Reading a nanobody interface on a small bacterial protein, one mutant at a time

The target is middle component 6 of an ABC-three component system from Pseudomonadota, and the chain used here may be only one domain of it. The binder is a nanobody, a single antibody domain that reaches its target mainly through three loops, CDR1, CDR2 and CDR3. Every structure and every outcome described here comes from computation, not from a measurement at the bench.

Target sequence: MLPSPGCDPEINVVVLGAKILKKISSEDIEVDWLLEVFSLEVGVSVDHIILCIDWLYMIGAVYIDGERIRAYEIN

Starting nanobody: QVQLVESGGGLVQAGGSLRLSCAASGIDISFYFMAWYRQDPGKQRALVARIEVDGITNYDDSVKGRFTISRDNAKNTVHLQMNSLKPEDTAVYYCNAERVLLKEDYWGQGTQVTVSS

Computed backbone of the complex, before any changes:
């Protein structure tokens, strides 16, 4: 199923979520870093990062380990 | 202050249709998972339909093909189109808004749907 566009074509939760997933798969990342630093790096609001994290969590792609966010291993 | 206000419930004959609406204030629903739940007297609320932030919808098996959840972010509203209603759909229906990471969970006061045979 193609994801439906979000509210803003420039801030698509699937596109942004894929960027987050790529980042946390290559590095050991804190949730607060995504909210405070990564948001500025990619030019979106903190609410948009929260949205993407929640989406990734609900689809089973990530889990929260203390203050860190981790991707489940993929094949 | 966050408020979710449901409307559109009522009495309808079996086979009929209703459209429920949920008007939100105090939050921007575009950042929330929105859902409809229903509750029979003496039972726990059960999920009816959820619309995820990516637009994917999930339905309880008992309503698939009959109910459609939708959102209008510009009007800050969520709807539940209920077709082919059955007496077993009789319940109080609740609108829900949730964010997981921040542990936000908001509920409306509910709207009664009664389906007569």
């Amino acid at each position: 199923m193609l994801p439906s566009p979000g509210c803003d074509p420039e801030i698509n939760v699937v596109v942004l979520g894929a960027k987050i997933l790529k980042k946390i798969s290559s590095e050991d990342i804190e949730v607060d870093w995504l909210l405070e630093v990564f948001s500025l790096e990619v030019g979106v609001s903190v609410d948009h990062i929260i949205l993407c994290i929640d989406w990734l969590y609900m689809i089973g792609a990530v889990y929260i380990d203390g203050e860190r966010i981790r991707a489940y291993e993929i094949n | 202050q966050v408020q979710l206000v449901e409307s559109g419930g009522g009495l309808v004959q079996a086979g009929g249709s209703l459209r429920l609406s949920c008007a939100a204030s105090g939050i921007d629903i575009s950042f929330y998972f929105m859902a409809w739940y229903r509750q029979d007297p003496g039972k726990q609320r059960a999920l009816v339909a959820r619309i995820e932030v990516d637009g994917i919808t999930n339905y309880d098996d008992s309503v698939k093909g009959r109910f459609t959840i939708s959102r209008d972010n510009a009007k800050n509203t969520v709807h539940l189109q209920m077709n082919s209603l059955k007496p077993e759909d009789t319940a109080v229906y609740y609108c829900n808004a949730e964010r997981v990471l921040l542990k936000e969970d908001y509920w409306g006061q509910g709207t009664q749907v009664t389906v007569s045979s």

Residues are numbered sequentially along each chain, not by an antibody scheme.

The site is mostly helical and mostly greasy. The target offers Val13, Val31, Leu51, Ile50, Ile53, Trp55, Tyr57 and Met58, with the acids Asp47 and Asp54 and the polar His48 among them. In the starting model, the nanobody's Phe31 and Phe33 (CDR1), Val53 and Asp54 (CDR2) and Arg99 to Leu102 (CDR3) cover this surface. This design is the first incumbent. Each mutant is built from the incumbent of its moment and replaces it only if it is predicted to do better.

1. Start with F33H. The nanobody's Phe33 rests against the target's Asp54 and Met58. Would the F33H mutant bind the target better or worse than the incumbent? Worse, by prediction, and by a wide margin, so the incumbent stays. The model finds no pose it trusts for His33. A likely reason is that His is more polar than Phe and suits Met58 less well.

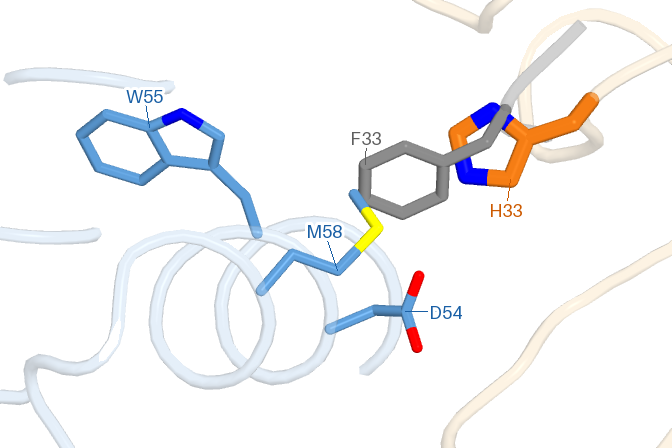
F33H in close-up, with the old side chain in gray, the new one in orange and the target's Asp54, Trp55 and Met58 in blue. Each close-up shows one of several predicted models, with close polar atoms joined by dashes; some don't hold up in repeat predictions, and the text doesn't count them.

2. Now take F31R + V100E. Phe31 lies on the target's Asp47, His48 and Leu51; Val100 touches Asp54 and Tyr57 and gives a backbone hydrogen bond to Asp54. Can you tell whether this mutant is better, worse or the same as the incumbent? Much worse, according to the model, and the incumbent is kept. Neither new residue has a dependable placement. Glu100 would bring a negative charge up to the target's Asp54, which may well repel it, but the pair can't be split into separate effects.

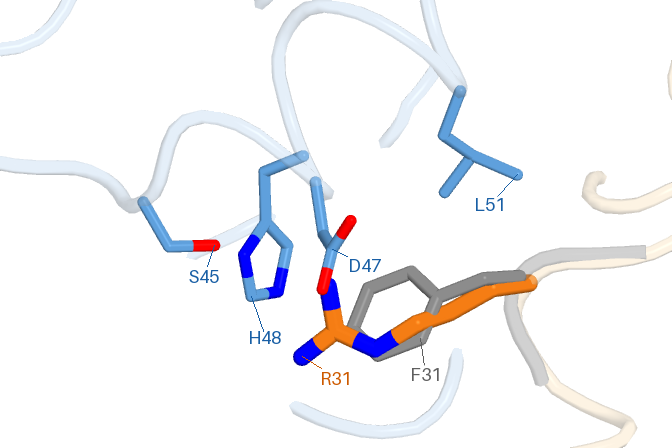
F31R, laid onto the earlier design's pose, near the target's Ser45, Asp47, His48 and Leu51.

3. Next comes F33Y + L101M. Phe33 still covers Asp54 and Met58, while Leu101 sits against the target's Val31 and Ile53 and makes a backbone hydrogen bond to Asp54. Is this a weaker or stronger partner for the target? Weaker, it appears from the prediction, and severely so; the incumbent holds. The interface is not resolved with any certainty. Tyr33 adds a polar hydroxyl where Phe had none, which may cost something, though Met101 could equally be at fault.

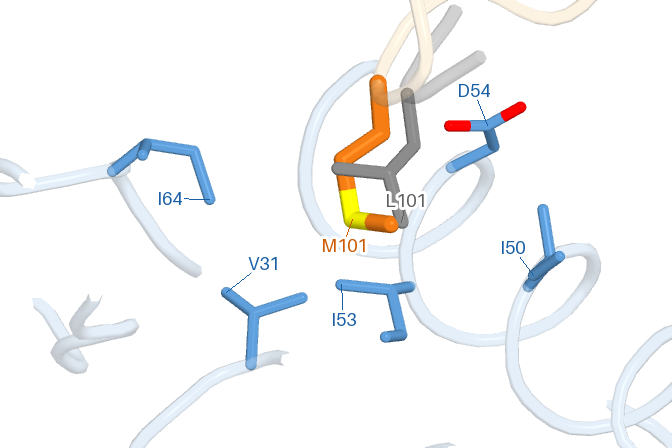
L101M in close-up, with the target's Val31, Ile50, Ile53, Asp54 and Ile64.

4. Consider V53A, a single replacement in CDR2. Val53 nestles against the target's Val13, Leu51 and Trp55. What is your best estimate: does V53A strengthen, weaken or preserve binding? It weakens it greatly, by the model's estimate, and the incumbent remains. No reliable pose comes back for Ala53. Ala is smaller than Val, so it probably covers less of this greasy patch.

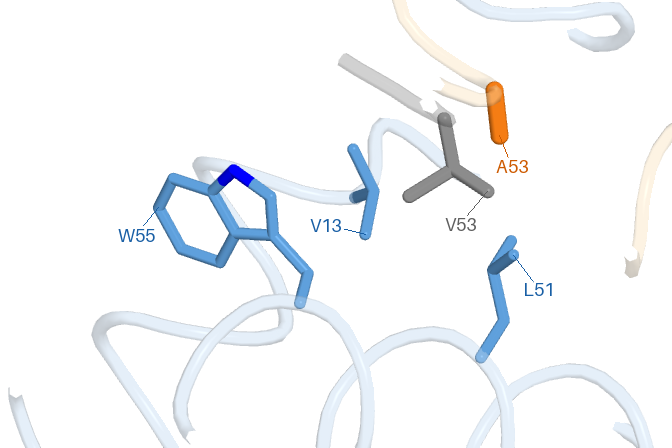
V53A, laid onto the earlier design's pose, near the target's Val13, Leu51 and Trp55.

5. Keep that replacement and add a neighbor: E52N + V53A. Glu52 has no lasting contact with the target, and Val53 has the three just described. Say whether the pair raises binding. It doesn't; predicted binding falls a long way, and the incumbent is unchanged. The model again can't place the new residues convincingly. Asn52 evidently doesn't rescue Ala53, whose smaller side chain remains the simplest suspect.

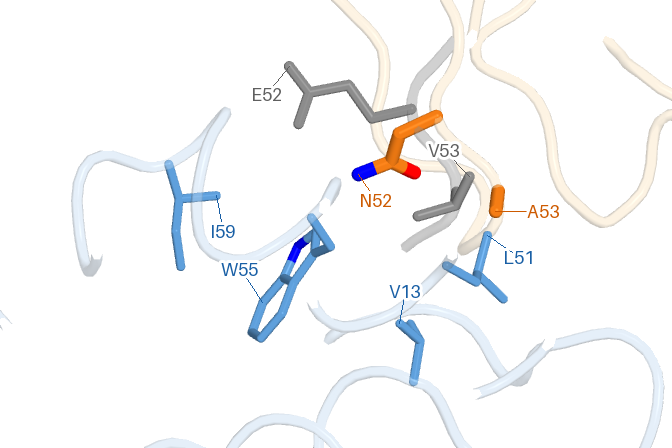
V53A and E52N, laid onto the earlier design's pose, near the target's Val13, Leu51, Trp55 and Ile59.

6. Ala53 returns with a different companion in F31Y + V53A. Phe31 touches Asp47, His48 and Leu51; Val53 touches Val13, Leu51 and Trp55. Is binding lost with this mutant? No, it is predicted to be preserved at about the same level, which is not enough to displace the incumbent. The nanobody shifts its pose. Tyr31 keeps Asp47 and His48 but gives up Leu51, and Ala53 keeps Val13 and Leu51 but gives up Trp55. Perhaps the shift makes up for the smaller Ala53; the contacts alone don't show how.

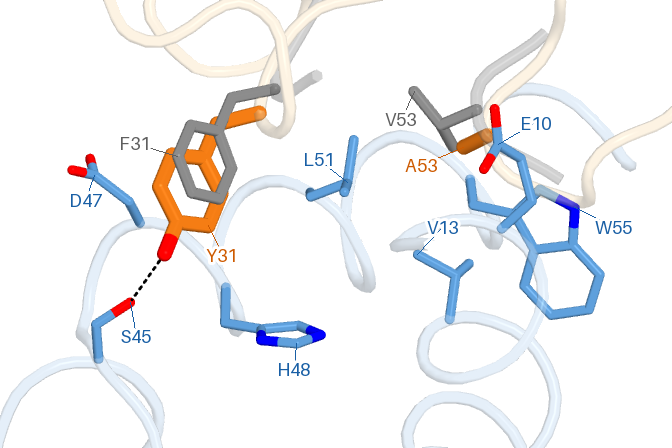
F31Y and V53A in close-up, with the target's Glu10, Val13, Ser45, Asp47, His48, Leu51 and Trp55.

7. Try F31V + V100Y. The old Phe31 covers Asp47, His48 and Leu51, and the old Val100 covers Asp54 and Tyr57 while its backbone bonds to Asp54. Would this mutant bind better or worse than the incumbent? Far worse, the model predicts, so nothing is carried forward. Neither residue gets a believable position. Val31 lacks the aromatic ring of Phe, which may leave that patch thinly covered, while Tyr100 is much larger than Val; either could be to blame.

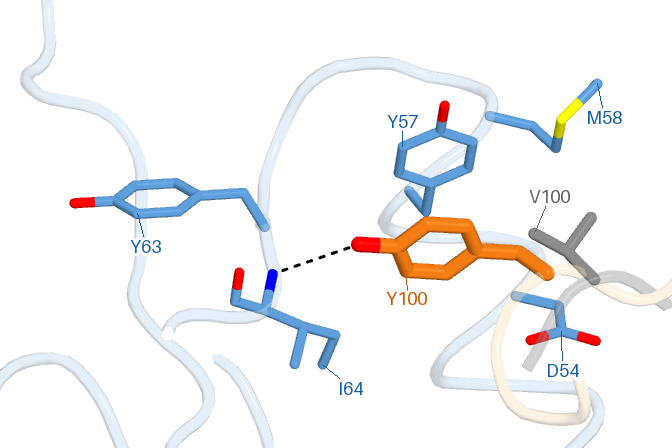
V100Y in close-up, with the target's Asp54, Tyr57, Met58, Tyr63 and Ile64.

8. The next mutant is D54E + R99Y. The nanobody's own Asp54 hydrogen-bonds to the target's Trp55 and lies against it. Arg99 forms a salt bridge with the target's Asp47 and also touches Ile50. Is this mutant better, worse or the same? Worse, in the model's view, by a large step, and the incumbent stands. The contacts of both new residues are left uncertain. Tyr99 has no positive charge to offer Asp47, a plausible reason, although D54E is changed at the same time.

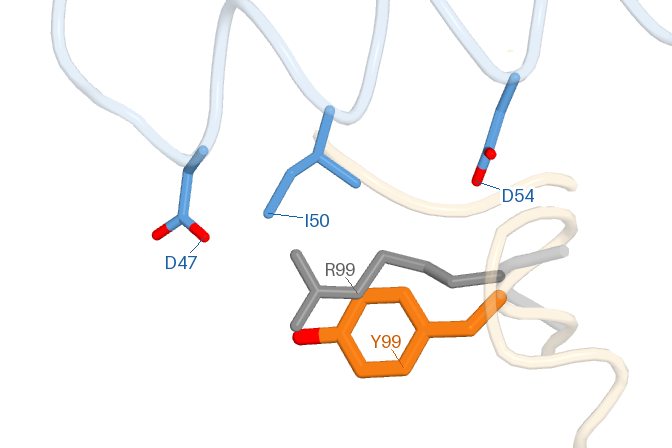
R99Y, laid onto the earlier design's pose, near the target's Asp47, Ile50 and Asp54.

9. D54E appears again, now as F31W + D54E. Phe31 has its usual Asp47, His48 and Leu51, and the nanobody's Asp54 has its hydrogen bond to the target's Trp55. Is this a weaker or stronger partner? Stronger, it appears from the prediction, and this mutant becomes the incumbent. Trp31 keeps all three of Phe31's neighbors. Glu54 leaves Trp55, and its side chain hydrogen-bonds to the backbone of the target's Val13 instead. The larger aromatic surface of Trp and the longer reach of Glu may each help, but the pair is not separated.

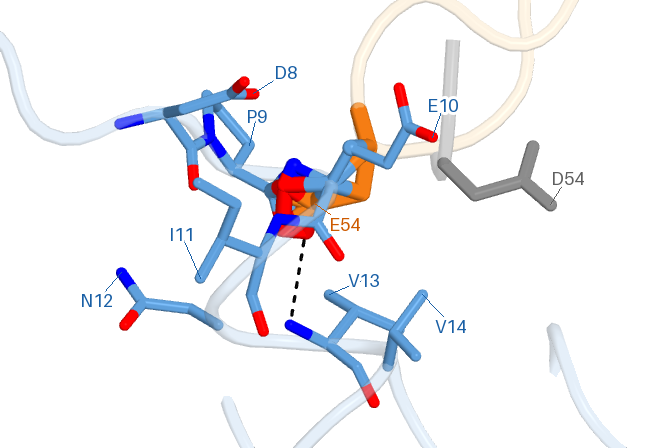
D54E in close-up, with the target's Asp8, Pro9, Glu10, Ile11, Asn12, Val13 and Val14.

10. On this new incumbent, test L102Y. Leu102 rests on the target's Ile50. What is your best estimate: is binding strengthened, weakened or preserved? Weakened heavily, by the computed estimate, and the incumbent stays. Yet Tyr102 still rests on Ile50, so the listed contact doesn't explain the drop. The bulk of Tyr may be a poor fit here, but that is a guess.

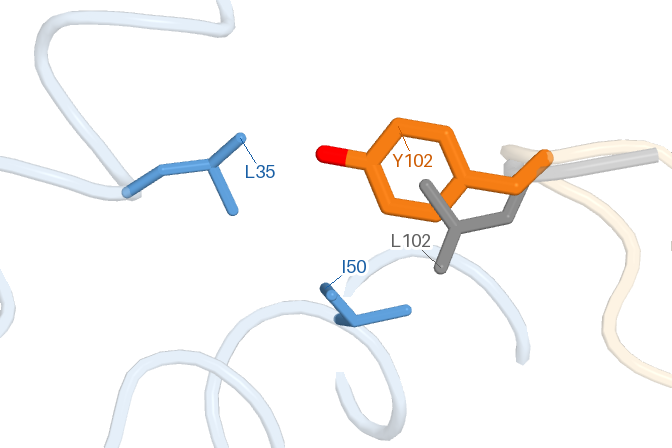
L102Y in close-up, with the target's Leu35 and Ile50.

11. Turn to W31R, by itself. Trp31 covers the target's Asp47, His48 and Leu51. Say whether W31R raises binding. It doesn't; the model has it falling sharply, and Trp31 is retained. Arg31 has no settled place in the prediction. A positive charge might be expected to like Asp47, but Arg gives up the aromatic ring, and that loss probably matters more.

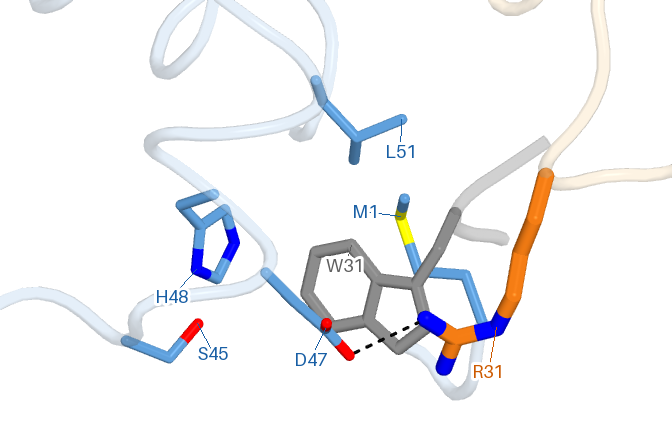
W31R in close-up, with the target's Met1, Ser45, Asp47, His48 and Leu51.

12. Now reverse a charge with R99E. Arg99 holds a salt bridge with the target's Asp47. Is binding lost? Yes, it is predicted to decline drastically, and the incumbent is kept. The model offers no firm arrangement for Glu99. The inference is direct: two negative charges repel where opposite charges had attracted.

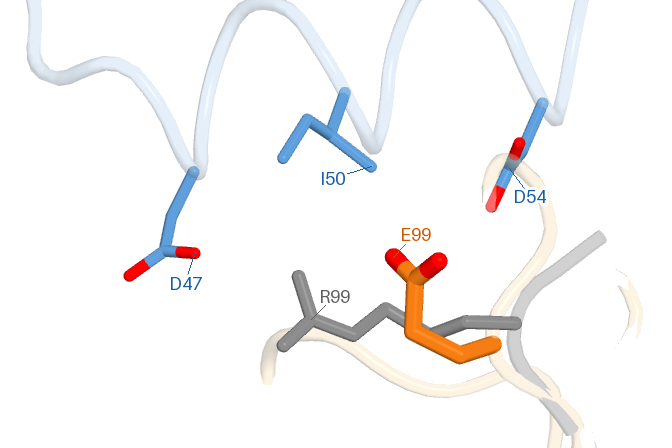
R99E, laid onto the earlier design's pose, near the target's Asp47, Ile50 and Asp54.

13. Two greasy residues shrink in F33G + L101V. Phe33 now touches Asp54, Trp55 and Met58; Leu101 touches Val31, Ile50 and Ile53 and keeps its backbone bond to Asp54. Would this mutant bind better or worse than the incumbent? Much worse, on the model's reckoning, so the incumbent survives. The new contacts can't be read with confidence. Gly has no side chain to replace the Phe ring, which likely hurts, though L101V may contribute.

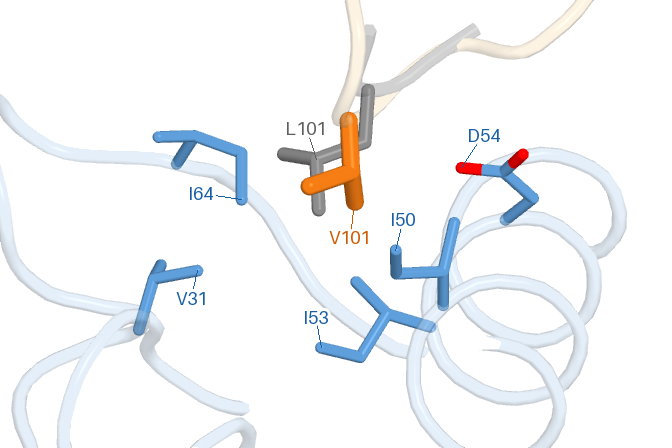
L101V in close-up, with the target's Val31, Ile50, Ile53, Asp54 and Ile64.

14. Next is S30G + L101P. Ser30 only grazes the target's Leu51, while Leu101 has the same greasy neighbors and backbone hydrogen bond as before. Is this mutant better, worse or the same? Worse, the prediction says, and profoundly; the incumbent doesn't change. No trustworthy interface emerges. Pro101 can't supply a backbone N–H and is less flexible than Leu, so it may disturb this spot, but S30G is not ruled out.

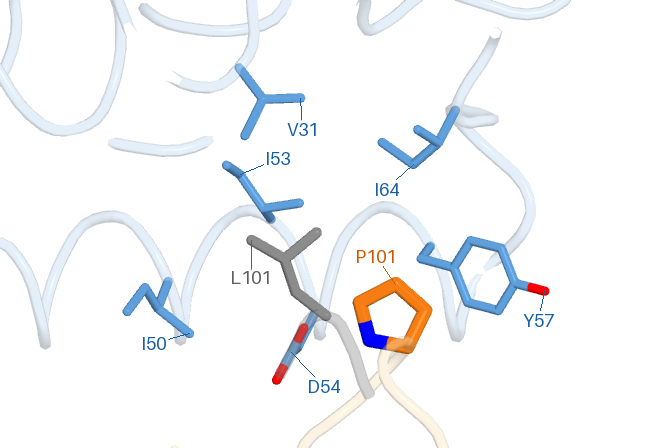
L101P, laid onto the earlier design's pose, near the target's Val31, Ile50, Ile53, Asp54, Tyr57 and Ile64.

15. Look at E98L, at a CDR3 position with no steady contact with the target. Is this mutant a weaker or stronger partner? Stronger, it appears from the model, and E98L joins the incumbent. Leu98 still has no steady contact of its own; the visible gain is that the neighboring Val100 now reaches the target's Met58. That explains only part of the result at most. Removing a negative charge near a site with two acids may also help.

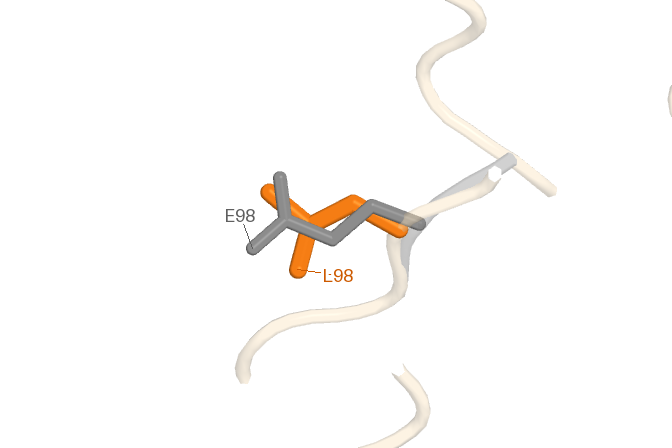
E98L in close-up, with no target residue close enough to be drawn.

16. Then comes E52M + V100P. Glu52 merely skims Leu51, Trp55 and Met58. Val100 lies on Asp54, Tyr57 and Met58, with a backbone hydrogen bond to Asp54. What is your best estimate: does the pair strengthen, weaken or preserve binding? It strengthens it, by the model's estimate, and takes over as the incumbent. Pro100 loses the hydrogen bond but keeps all three packing neighbors, and Met52 only skims Met58. Elsewhere, Glu54 gains a contact with the target's Asn12 and a hydrogen bond to the backbone of Val13. Swapping a charge for a greasy side chain at 52 may suit this surface, but the credit is shared.

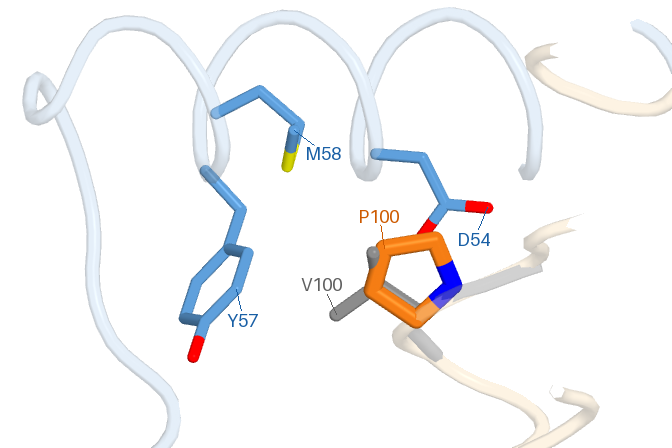
V100P in close-up, with the target's Asp54, Tyr57 and Met58.

17. Return to position 102 with L102F. Leu102 sits on the target's Ile50. Say whether L102F raises binding. It doesn't; predicted binding goes down, clearly though not drastically, and Leu102 stays. Phe102 touches Ile50 just as Leu did, so the contacts give no explanation. Like Tyr, Phe is a larger, aromatic side chain, and that may be what the position resists.

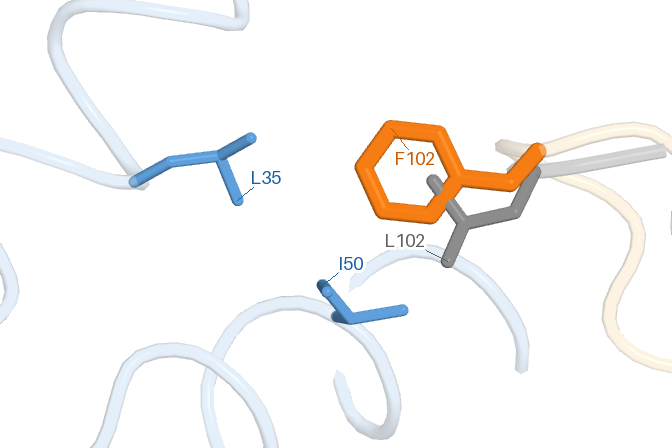
L102F in close-up, with the target's Leu35 and Ile50.

18. Consider F33N + I56M. Phe33 now covers Leu51, Asp54, Trp55 and Met58, and Ile56 lightly brushes Val14 and Trp55. Is binding lost? Yes, a clear decline is predicted, and the incumbent remains. Asn33 keeps only Met58, and Met56 just brushes Ile59. Met52 gains Trp55 and Met58, and Glu54 gains a hydrogen bond to Trp55, but Val53 loses Val13 and Trp55 and Glu54 loses Asn12. Small, polar Asn probably can't cover what Phe did, though I56M changes too.

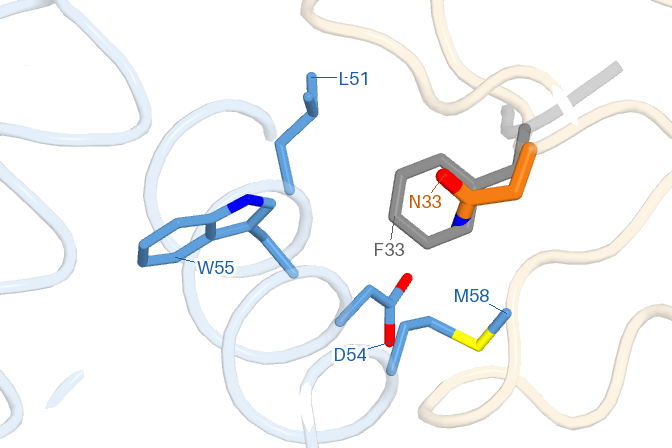
F33N in close-up, with the target's Leu51, Asp54, Trp55 and Met58.

19. Finally, L98T + R99W. In this incumbent Leu98 does touch the target's Met58, and Arg99 has its salt bridge with Asp47 and its contact with Ile50. Would this mutant bind better or worse than the incumbent? Worse, as modelled, and by a great deal, so the incumbent stands. The prediction gives no clear view of either residue. Trp99 can't form the salt bridge, a likely cause, while the more polar Thr98 may add to the loss.

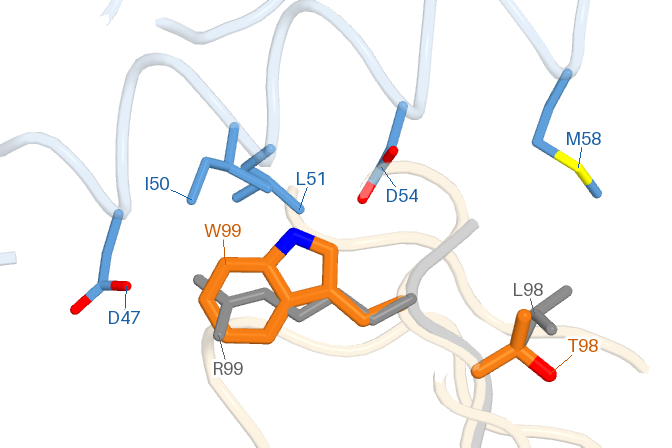
R99W and L98T, laid onto the earlier design's pose, near the target's Asp47, Ile50, Leu51, Asp54 and Met58.

The best design overall is therefore the mutant from paragraph 16, which carries F31W + E52M + D54E + E98L + V100P. It is predicted to bind far better than the starting nanobody.

Final nanobody: QVQLVESGGGLVQAGGSLRLSCAASGIDISWYFMAWYRQDPGKQRALVARIMVEGITNYDDSVKGRFTISRDNAKNTVHLQMNSLKPEDTAVYYCNALRPLLKEDYWGQGTQVTVSS

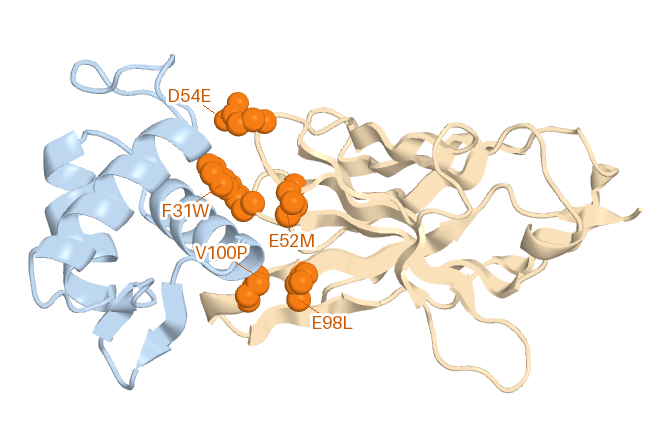
The whole final complex, with the target in pale blue, the binder in pale orange and the side chains that differ from the start as orange spheres.

What does this target want from a binder? The predictions favor a broad greasy surface with one well-placed positive charge. At 31 they favor a large aromatic: Trp is in the best design, and Arg fails even alone. At 33 they favor Phe; His fails alone, and Tyr, Gly and Asn all fail in pairs. At 53, Val is the safer choice, since Ala alone is costly and holds level only alongside F31Y in a shifted pose.

At 99, the predictions favor Arg, facing the target's Asp47. Glu there is the clearest thing to avoid, and Tyr and Trp also fail, though in company. Leu suits 101, where every replacement tried comes in a losing pair, and 102, where Phe and Tyr each do worse alone. Leu at 98 helps by itself. Pro at 100 with Met at 52, and Glu at 54 with Trp at 31, are favored as pairs, so their separate shares stay unknown. Above all, the predictions advise against giving up greasy cover at the center or placing a negative charge beside the target's acids.